User: The target is a SWIM-type domain-containing protein from Mortierellaceae.

Target sequence: MSQPHLPYTPRAVDALQALLNSVAEAGEFTDDYIMVLTTLCGQFGDLENTVVMGALRLLDMSDSVEKITAERSRRYLYKVRDIEMENMFYVCRPSQRYCSCGKFLQVLSSDAIVCEHVLAAQLTGALGALKESVVSDKDFLEHS

Starting nanobody, numbered sequentially: EVQLVESGGGLVQAGGSLRLSCVASGINFSDDAMAWYRQPPGNERDWVATIAPDVTLYADSVKGRFTVSRDNAKNTLYLQMNSLEPEDTATYYCWDEKNKIWGQGTLVTVSS

Structure prediction before any mutation:
């Protein structure tokens, strides 16, 4: 099996970003958007729809995704709730294709979907439904 | 048997236009997501456009120049390609999400 070429990640990111932009413009996440998302994710490694379904379950939970921004530096990250364990959260940085759940280490291709937590953060952001918190730069380091 | 067959490829000069077709047999795709991908020579397959009943998406590189459409009565997916550039040279494939199948592709060559 040939290795994917770096940086093919922009092409996979381009398709997902086009979908996220369309969702943001429409202001809604219809069944047609779910079908298209499932198609794109399947093409980029989510063959059994595990990541898409996990992300959709997270979207159904109140306050499952929080964007935390440092007041002065304006650095930010996302905290995404675990589906099963109350008070368990993962730190996500979608632009860096990172999530503390560790699934990014199992991804075989740079153009693959990372995990349900990163996808949930991206979708919640597109829908304008993020819980947003601003904290001191000192407190931000403790969230990192 | 479920099949997708692309046609309409060929040699065209830069600035020209082509219309690709993808005929589906053995399926009804009226509530389905369909897509066009392309594989430039020596490169991996790249996403071009996706269409579902209420959603149409395009790669930035083709937006404004390419239009995806479909005729559900004929089970046919179309890609209208205008203002073609040499970098559009590729084998173009259609993809059907419901049945998870690819067509065999049609070659588009854009000469400068």
């Amino acid at each position: 099996m040939s290795q994917p070429h770096l940086p093919y990640t922009p092409r996979a990111v381009d398709a997902l970003q086009a979908l996220l932009n369309s969702v943001a413009e429409a202001g809604e996440f219809t069944d047609d958007y779910i079908m298209v998302l499932t198609t794109l994710c399947g093409q980029f490694g989510d063959l059994e729809n595990t990541v898409v379904m996990g992300a959709l379950r997270l979207l159904d939970m109140s306050d499952s995704v929080e964007k935390i921004t440092a007041e002065r530096s304006r650095r930010y990250l996302y905290k995404v709730r675990d589906i099963e364990m109350e008070n368990m959260f993962y730190v996500c940085r979608p632009s860096q294709r990172y999530c503390s759940c560790g699934k990014f280490l199992q991804v075989l291709s740079s153009d693959a979907i990372v995990c349900e937590h990163v996808l949930a953060a991206q979708l919640t952001g597109a829908l304008g439904a993020l819980k947003e918190s601003v904290v001191s730069d000192k407190d931000f380091l403790e969230h990192s | 048997e479920v099949q997708l067959v692309e046609s309409g490829g060929g040699l065209v000069q830069a600035g020209g236009s082509l219309r690709l077709s993808c005929v589906a047999s053995g399926i009804n795709f009226s509530d389905d997501a369909m897509a066009w991908y392309r594989q430039p020579p020596g490169n991996e397959r790249d996403w071009v456009a996706t269409i579902a009943p209420d959603v149409t998406l395009y790669a930035d590189s083709v937006k404004g120049r390419f239009t995806v459409s479909r005729d559900n009565a004929k089970n046919t997916l179309y890609l209208q390609m205008n203002s073609l550039e040499p970098e559009d040279t590729a084998t173009y494939y259609c993809w059907d999400e419901k049945n998870k199948i690819w067509g065999q592709g049609t070659l588009v060559t854009v000469s400068s």

Expert: Every effect described here rests on a structure prediction model's interface score, so structures and outcomes alike are computed, not measured.

User: The first round edits the binder with Asp31→Ser in CDR1 and Leu57→Asn in CDR2. What happens?

Expert: Predicted binding is greatly reduced, and no reliable pose emerges. Asp31 only grazes target Met35, whereas Leu57 rests on target Leu19. Losing that hydrophobic pairing is the likelier cause, though the edits are not separated.

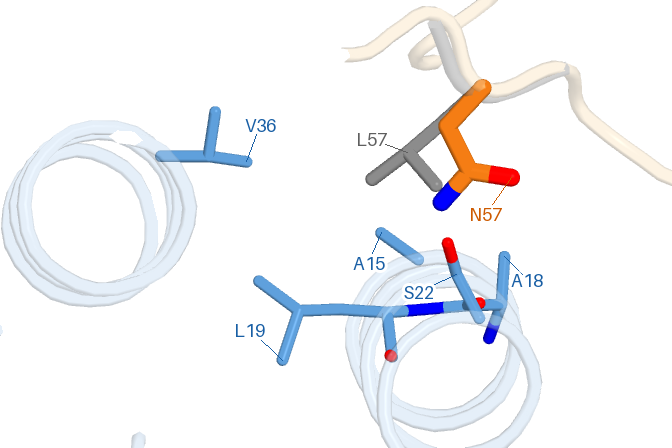
Leu57→Asn overlaid on the starting pose near target Ala18 and Leu19, with the old side chain gray, the new one orange and target residues blue. The close-ups each come from a single predicted structure, whose polar contacts are dashed; the description keeps to bonds found in a majority of the models.

User: What about Val55→Thr with Leu57→Gln, both in CDR2?

Expert: The pair is far inferior by the score and cannot be placed with confidence. In the incumbent, still the starting design, Val55 lies against target Asp32, Tyr33 and Val36. Both edits bring polar groups to largely nonpolar contacts, where shedding water is probably costly.

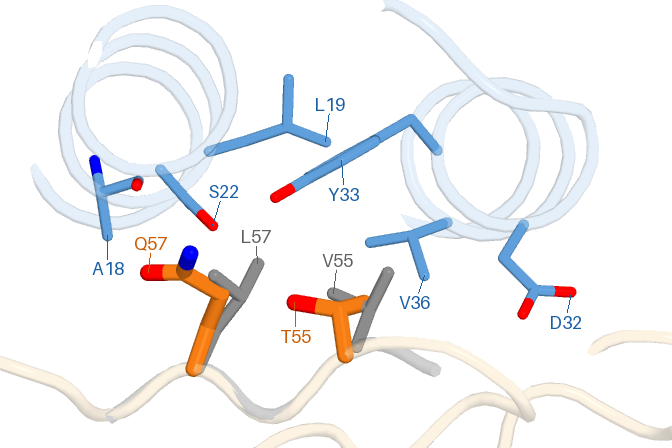
Val55→Thr and Leu57→Gln overlaid on the starting pose near target Leu19, Tyr33 and Val36.

User: Next are Ala33→Pro in CDR1 and Trp95→Thr in CDR3.

Expert: This design outperforms in silico and becomes the incumbent. Pro33 keeps alanine's contact with target Met35 and adds Val36, while Thr95 gives up tryptophan's packing on target Gln43. The pose shifts, and binder Trp47 reaches target Asp14. Proline's compact, nonpolar ring may suit this helix surface, but neither edit can take sole credit.

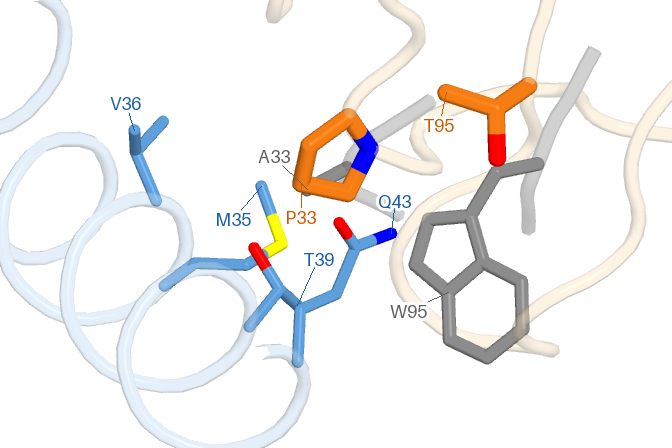
Ala33→Pro and Trp95→Thr with target Met35, Val36, Thr39 and Gln43.

User: How does Val55→Arg fare with Glu97→Asn in CDR3?

Expert: Predicted affinity is much lower, with no dependable pose. Glu97 only brushes target Thr39, Leu40 and Gln43, so it has little to lose. I suspect the long, charged arginine, which replaces a small side chain nestled against target Tyr33 and Val36.

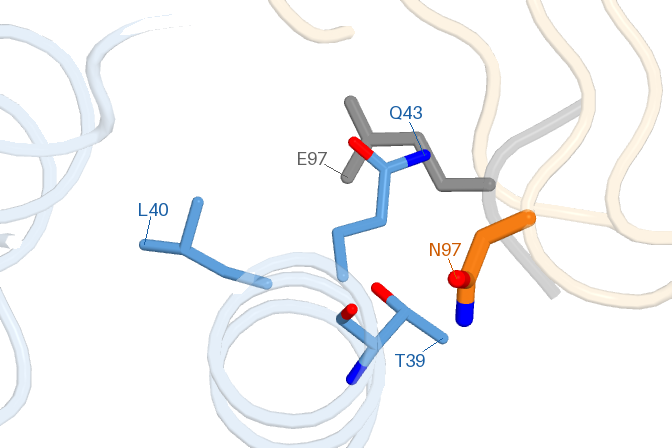
Glu97→Asn overlaid on the incumbent's pose near target Thr39, Leu40 and Gln43.

User: And Pro33→Asn alone?

Expert: It underperforms badly in silico. Asn33 forms a hydrogen bond to target Thr39 but loses proline's packing on Met35 and Val36. The bond apparently cannot repay the lost nonpolar contact.

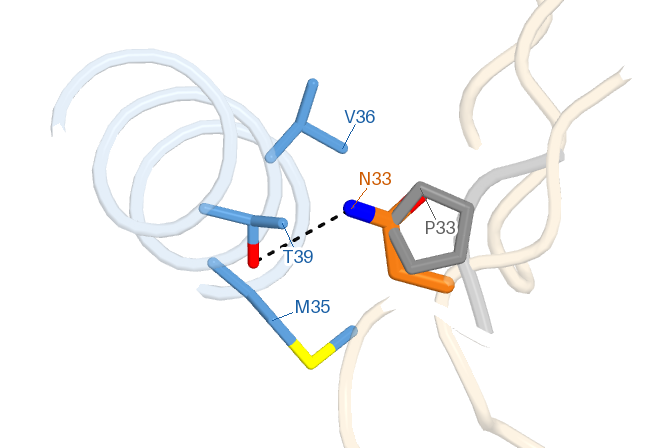
Pro33→Asn with target Met35, Val36 and Thr39.

User: What does Pro33→Leu with Leu57→Met do?

Expert: Predicted binding drops sharply, and the pose becomes uncertain. The incumbent has Pro33 on target Met35 and Val36, and Leu57 on target Ala18 and Leu19. Both replacements are hydrophobic, so shape may matter as well: leucine is bulkier than proline, and methionine more flexible than leucine.

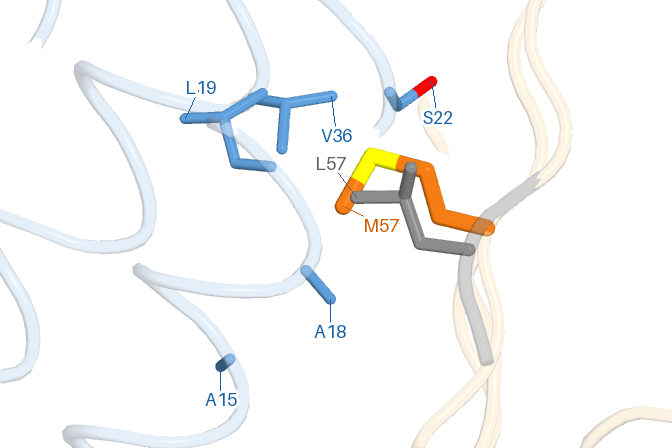
Leu57→Met with target Ala15, Ala18, Leu19, Ser22 and Val36.

User: What about Glu97→Val by itself?

Expert: It is inferior by the score. Valine packs against target Thr39 and Gln43, which glutamate only skims, so the contacts do not explain the loss.

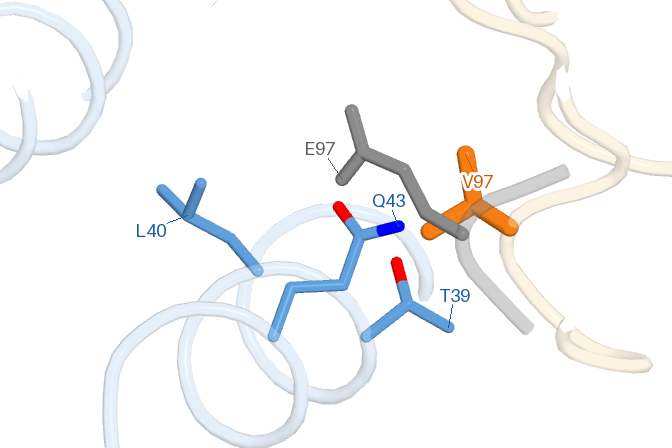
Glu97→Val with target Thr39, Leu40 and Gln43.

User: How does Val55→Ser compare?

Expert: Predicted affinity is far lower. Serine keeps the contact with target Asp32 but loses Tyr33 and Val36. Binder Ala52 now meets target Asp32, while binder Pro33 slips off Val36. This lone edit suggests that position 55 needs enough nonpolar bulk to cover the patch.

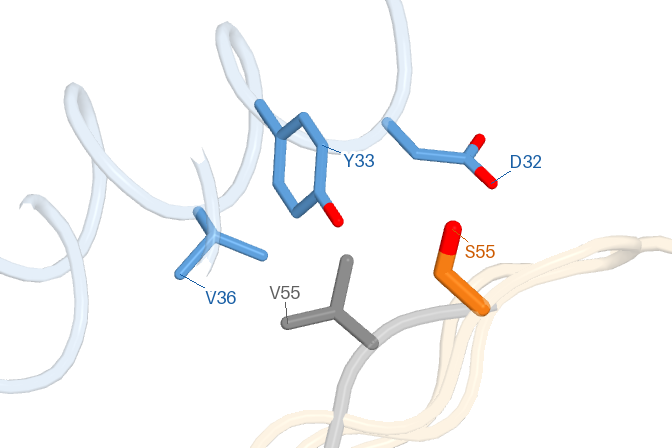
Val55→Ser with target Asp32, Tyr33 and Val36.

User: The next round combines Asp54→Glu in CDR2 with Thr95→Trp.

Expert: Predicted binding is essentially unchanged, so the incumbent stays. Glu54, like aspartate, touches target Asp32 and makes a backbone hydrogen bond with it, with the same closeness of negative charges. Trp95 grazes target Gln3 and Gln43 where threonine has no stable contact, and binder Trp102 picks up target Pro4. Both positions seem tolerant, unless the effects cancel.

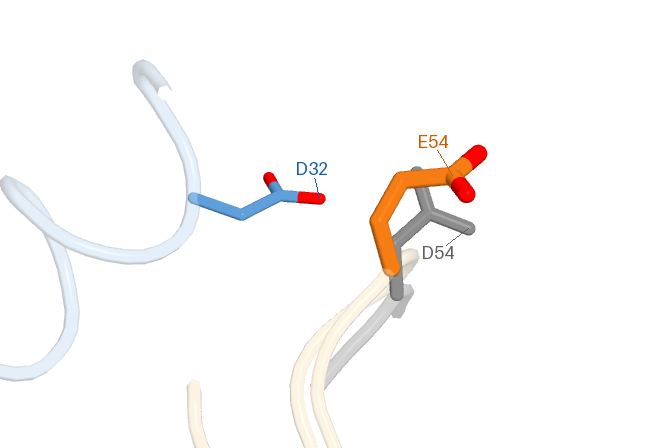
Asp54→Glu beside target Asp32.

User: What comes of Ala52→Gly with Val55→Ile, both in CDR2?

Expert: The pair is far superior by the score, and both edits carry forward. Ile55 packs on target Tyr33 and Val36, leaving Asp32. Gly52 brushes target Val36, where alanine also brushes Met35. Binder Asp54 loses its backbone hydrogen bond to target Asp32, but binder Pro53 gains target Met35. In the framework, Glu44 now touches target Arg11, and Arg45 bonds with it backbone to backbone. A larger branched side chain and a trimmed neighbor may seat the whole binder better, though their shares are unknown.

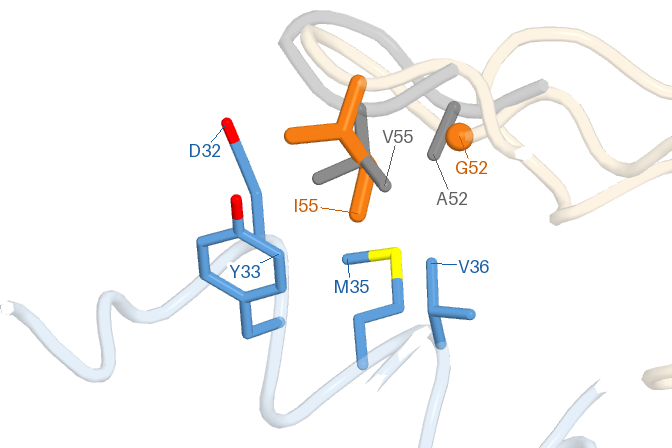
Ala52→Gly and Val55→Ile with target Asp32, Tyr33, Met35 and Val36.

User: Staying in CDR2, what about Pro53→Lys with Asp54→Tyr?

Expert: Predicted binding is severely reduced, leaving no trustworthy pose. Pro53 sits on target Asp32 and Met35, and Asp54 lies against Asp32. Removing the like-charge pairing might seem helpful, but two large side chains and the loss of proline's rigidity could distort the loop.

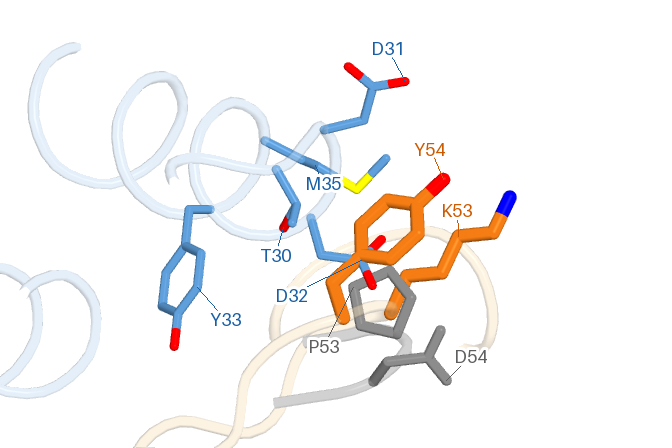
Pro53→Lys and Asp54→Tyr overlaid on the incumbent's pose near target Asp32 and Met35.

User: And Pro33→Glu with Leu57→Arg?

Expert: This variant heavily underperforms in silico and has no convincing placement. Pro33 covers target Met35, Val36 and Thr39 in the incumbent, and Leu57 covers target Ala18 and Leu19. Burying a charge at either mostly nonpolar site is probably unfavorable.

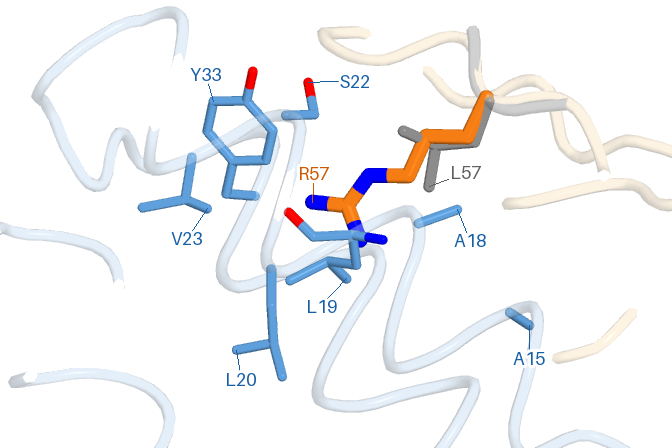
Leu57→Arg overlaid on the incumbent's pose near target Ala18, Leu19 and Ser22.

User: How does Pro33→Leu do alongside Asp54→Glu?

Expert: Predicted affinity is much lower, and the pose is unresolved. Glu54 keeps the negative charge that sits by target Asp32 and is tolerated in an earlier pairing. That points toward leucine fitting poorly in proline's place on target Met35, Val36 and Thr39.

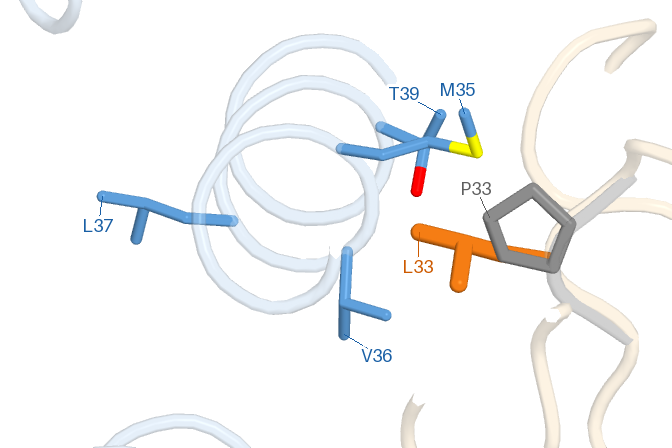
Pro33→Leu overlaid on the incumbent's pose near target Met35, Val36 and Thr39.

User: Next come Ile55→Leu and Thr95→Ile.

Expert: They are far inferior by the score. Leu55 still meets target Tyr33 and Val36, while Ile95 loses threonine's faint touch on target Gln43. Binder Asp46 gains packing on target Arg11, but binder Pro33, Tyr37 and Glu44 lose target Val36, Pro10 and Arg11, respectively. Leucine's different branching may unsettle the fit, although Ile95 could contribute.

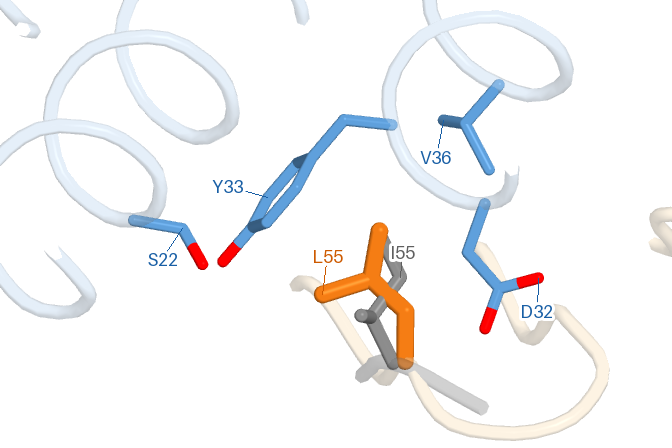
Ile55→Leu with target Ser22, Asp32, Tyr33 and Val36.

User: What does Glu97→Met do alone?

Expert: Predicted binding is improved, making this the new incumbent. Glutamate now packs only on target Gln43, whereas methionine spans Thr39, Leu40 and Gln43. Binder Lys100 gains packing on target Gly42, though binder Asp54 loses its packing on target Asp32. Since valine underperforms at 97 in an earlier background, reach and flexibility probably matter along with hydrophobicity.

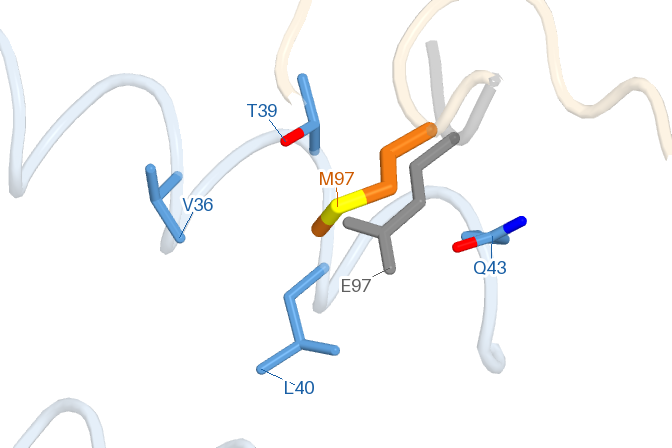
Glu97→Met with target Val36, Thr39, Leu40 and Gln43.

User: What about Pro33→Leu with Lys100→Ser in CDR3?

Expert: Predicted affinity is far lower. Leu33 keeps target Met35 and Val36 but loses Thr39. Ser100 gives up lysine's hydrogen bond to the backbone of target Gly42 and its packing on Gly42 and Gln43. The pose moves: binder Lys63 forms a salt bridge with target Glu25 and binder Glu44 trades target Arg11 for Pro10, while binder Tyr37 leaves target Pro10 and Phe44. Either edit could be responsible.

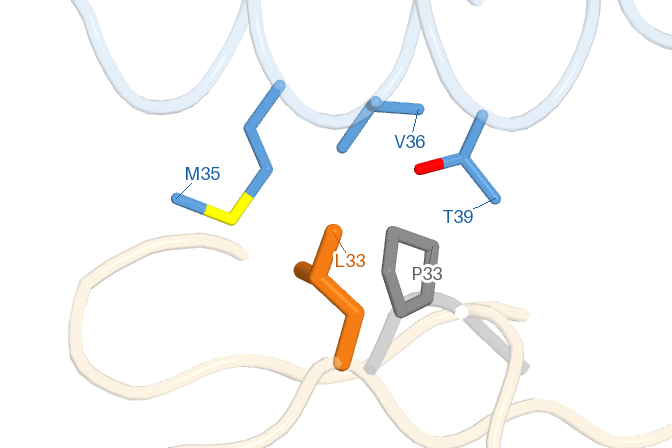
Pro33→Leu with target Met35, Val36 and Thr39.

User: And Leu57→Phe with Tyr58→Ala in CDR2?

Expert: The pair underperforms by a wide margin in silico. Phe57 retains target Ala18 and Leu19 and adds Val36, while position 58 only grazes Ala18 either way. However, binder Glu44 and Arg45 lose their contacts with target Arg11, and binder Lys100 loses its packing on target Gly42. The larger ring may lever the binder away, or Tyr58 may support the nanobody's own structure.

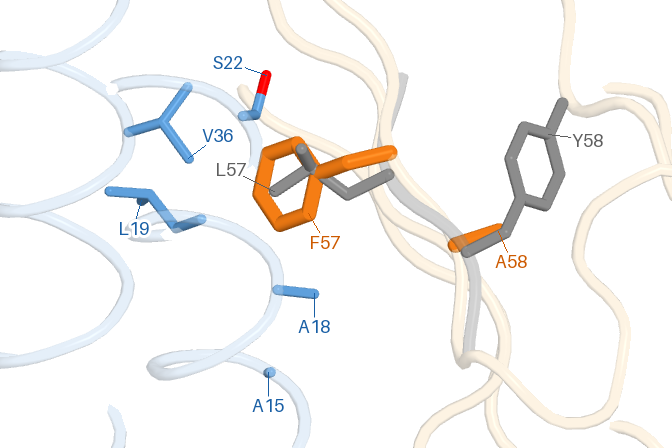
Leu57→Phe and Tyr58→Ala with target Ala18, Leu19 and Val36.

User: Which design is best overall?

Expert: The one carrying Ala33→Pro, Ala52→Gly, Val55→Ile, Trp95→Thr and Glu97→Met. It is far superior to the start by the score, and its interface is confidently predicted.

Final sequence: EVQLVESGGGLVQAGGSLRLSCVASGINFSDDPMAWYRQPPGNERDWVATIGPDITLYADSVKGRFTVSRDNAKNTLYLQMNSLEPEDTATYYCTDMKNKIWGQGTLVTVSS

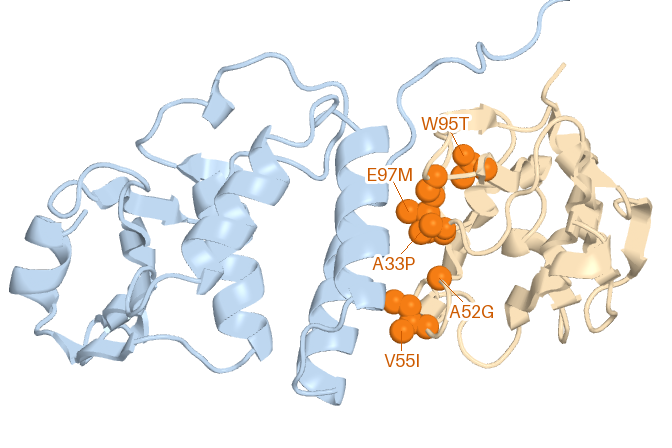
The final complex, with the target pale blue, the binder pale orange and side chains that differ from the start as orange spheres.

User: What does this target want from a binder?

Expert: The predictions favor closely fitted nonpolar side chains on its helices. That means compact Pro33 against target Met35, Val36 and Thr39; branched Ile55, accompanied by Gly52, against target Tyr33 and Val36; Leu57 against target Ala18 and Leu19; and long, flexible Met97 across target Thr39, Leu40 and Gln43.

They also favor keeping the surrounding contacts, although none is tested alone. Binder Pro53 rests on target Asp32 and Met35, and Lys100 bonds to the backbone of target Gly42. In the framework, Arg45 and Trp47 form backbone hydrogen bonds with target Arg11, Asp46 makes a salt bridge with it, and Tyr37 and Trp102 cover target Pro10 and Phe44. Positions 54 and 95 appear to allow some variation, though Thr95 hydrogen-bonds to target Gln43 in the final model.

The predictions disfavor polar or charged residues at 33, 55 and 57, and valine at 97. Variants with leucine at 33 or 55, or methionine or phenylalanine at 57, also fare poorly, always alongside another edit, so hydrophobicity seems to help only when the shape fits.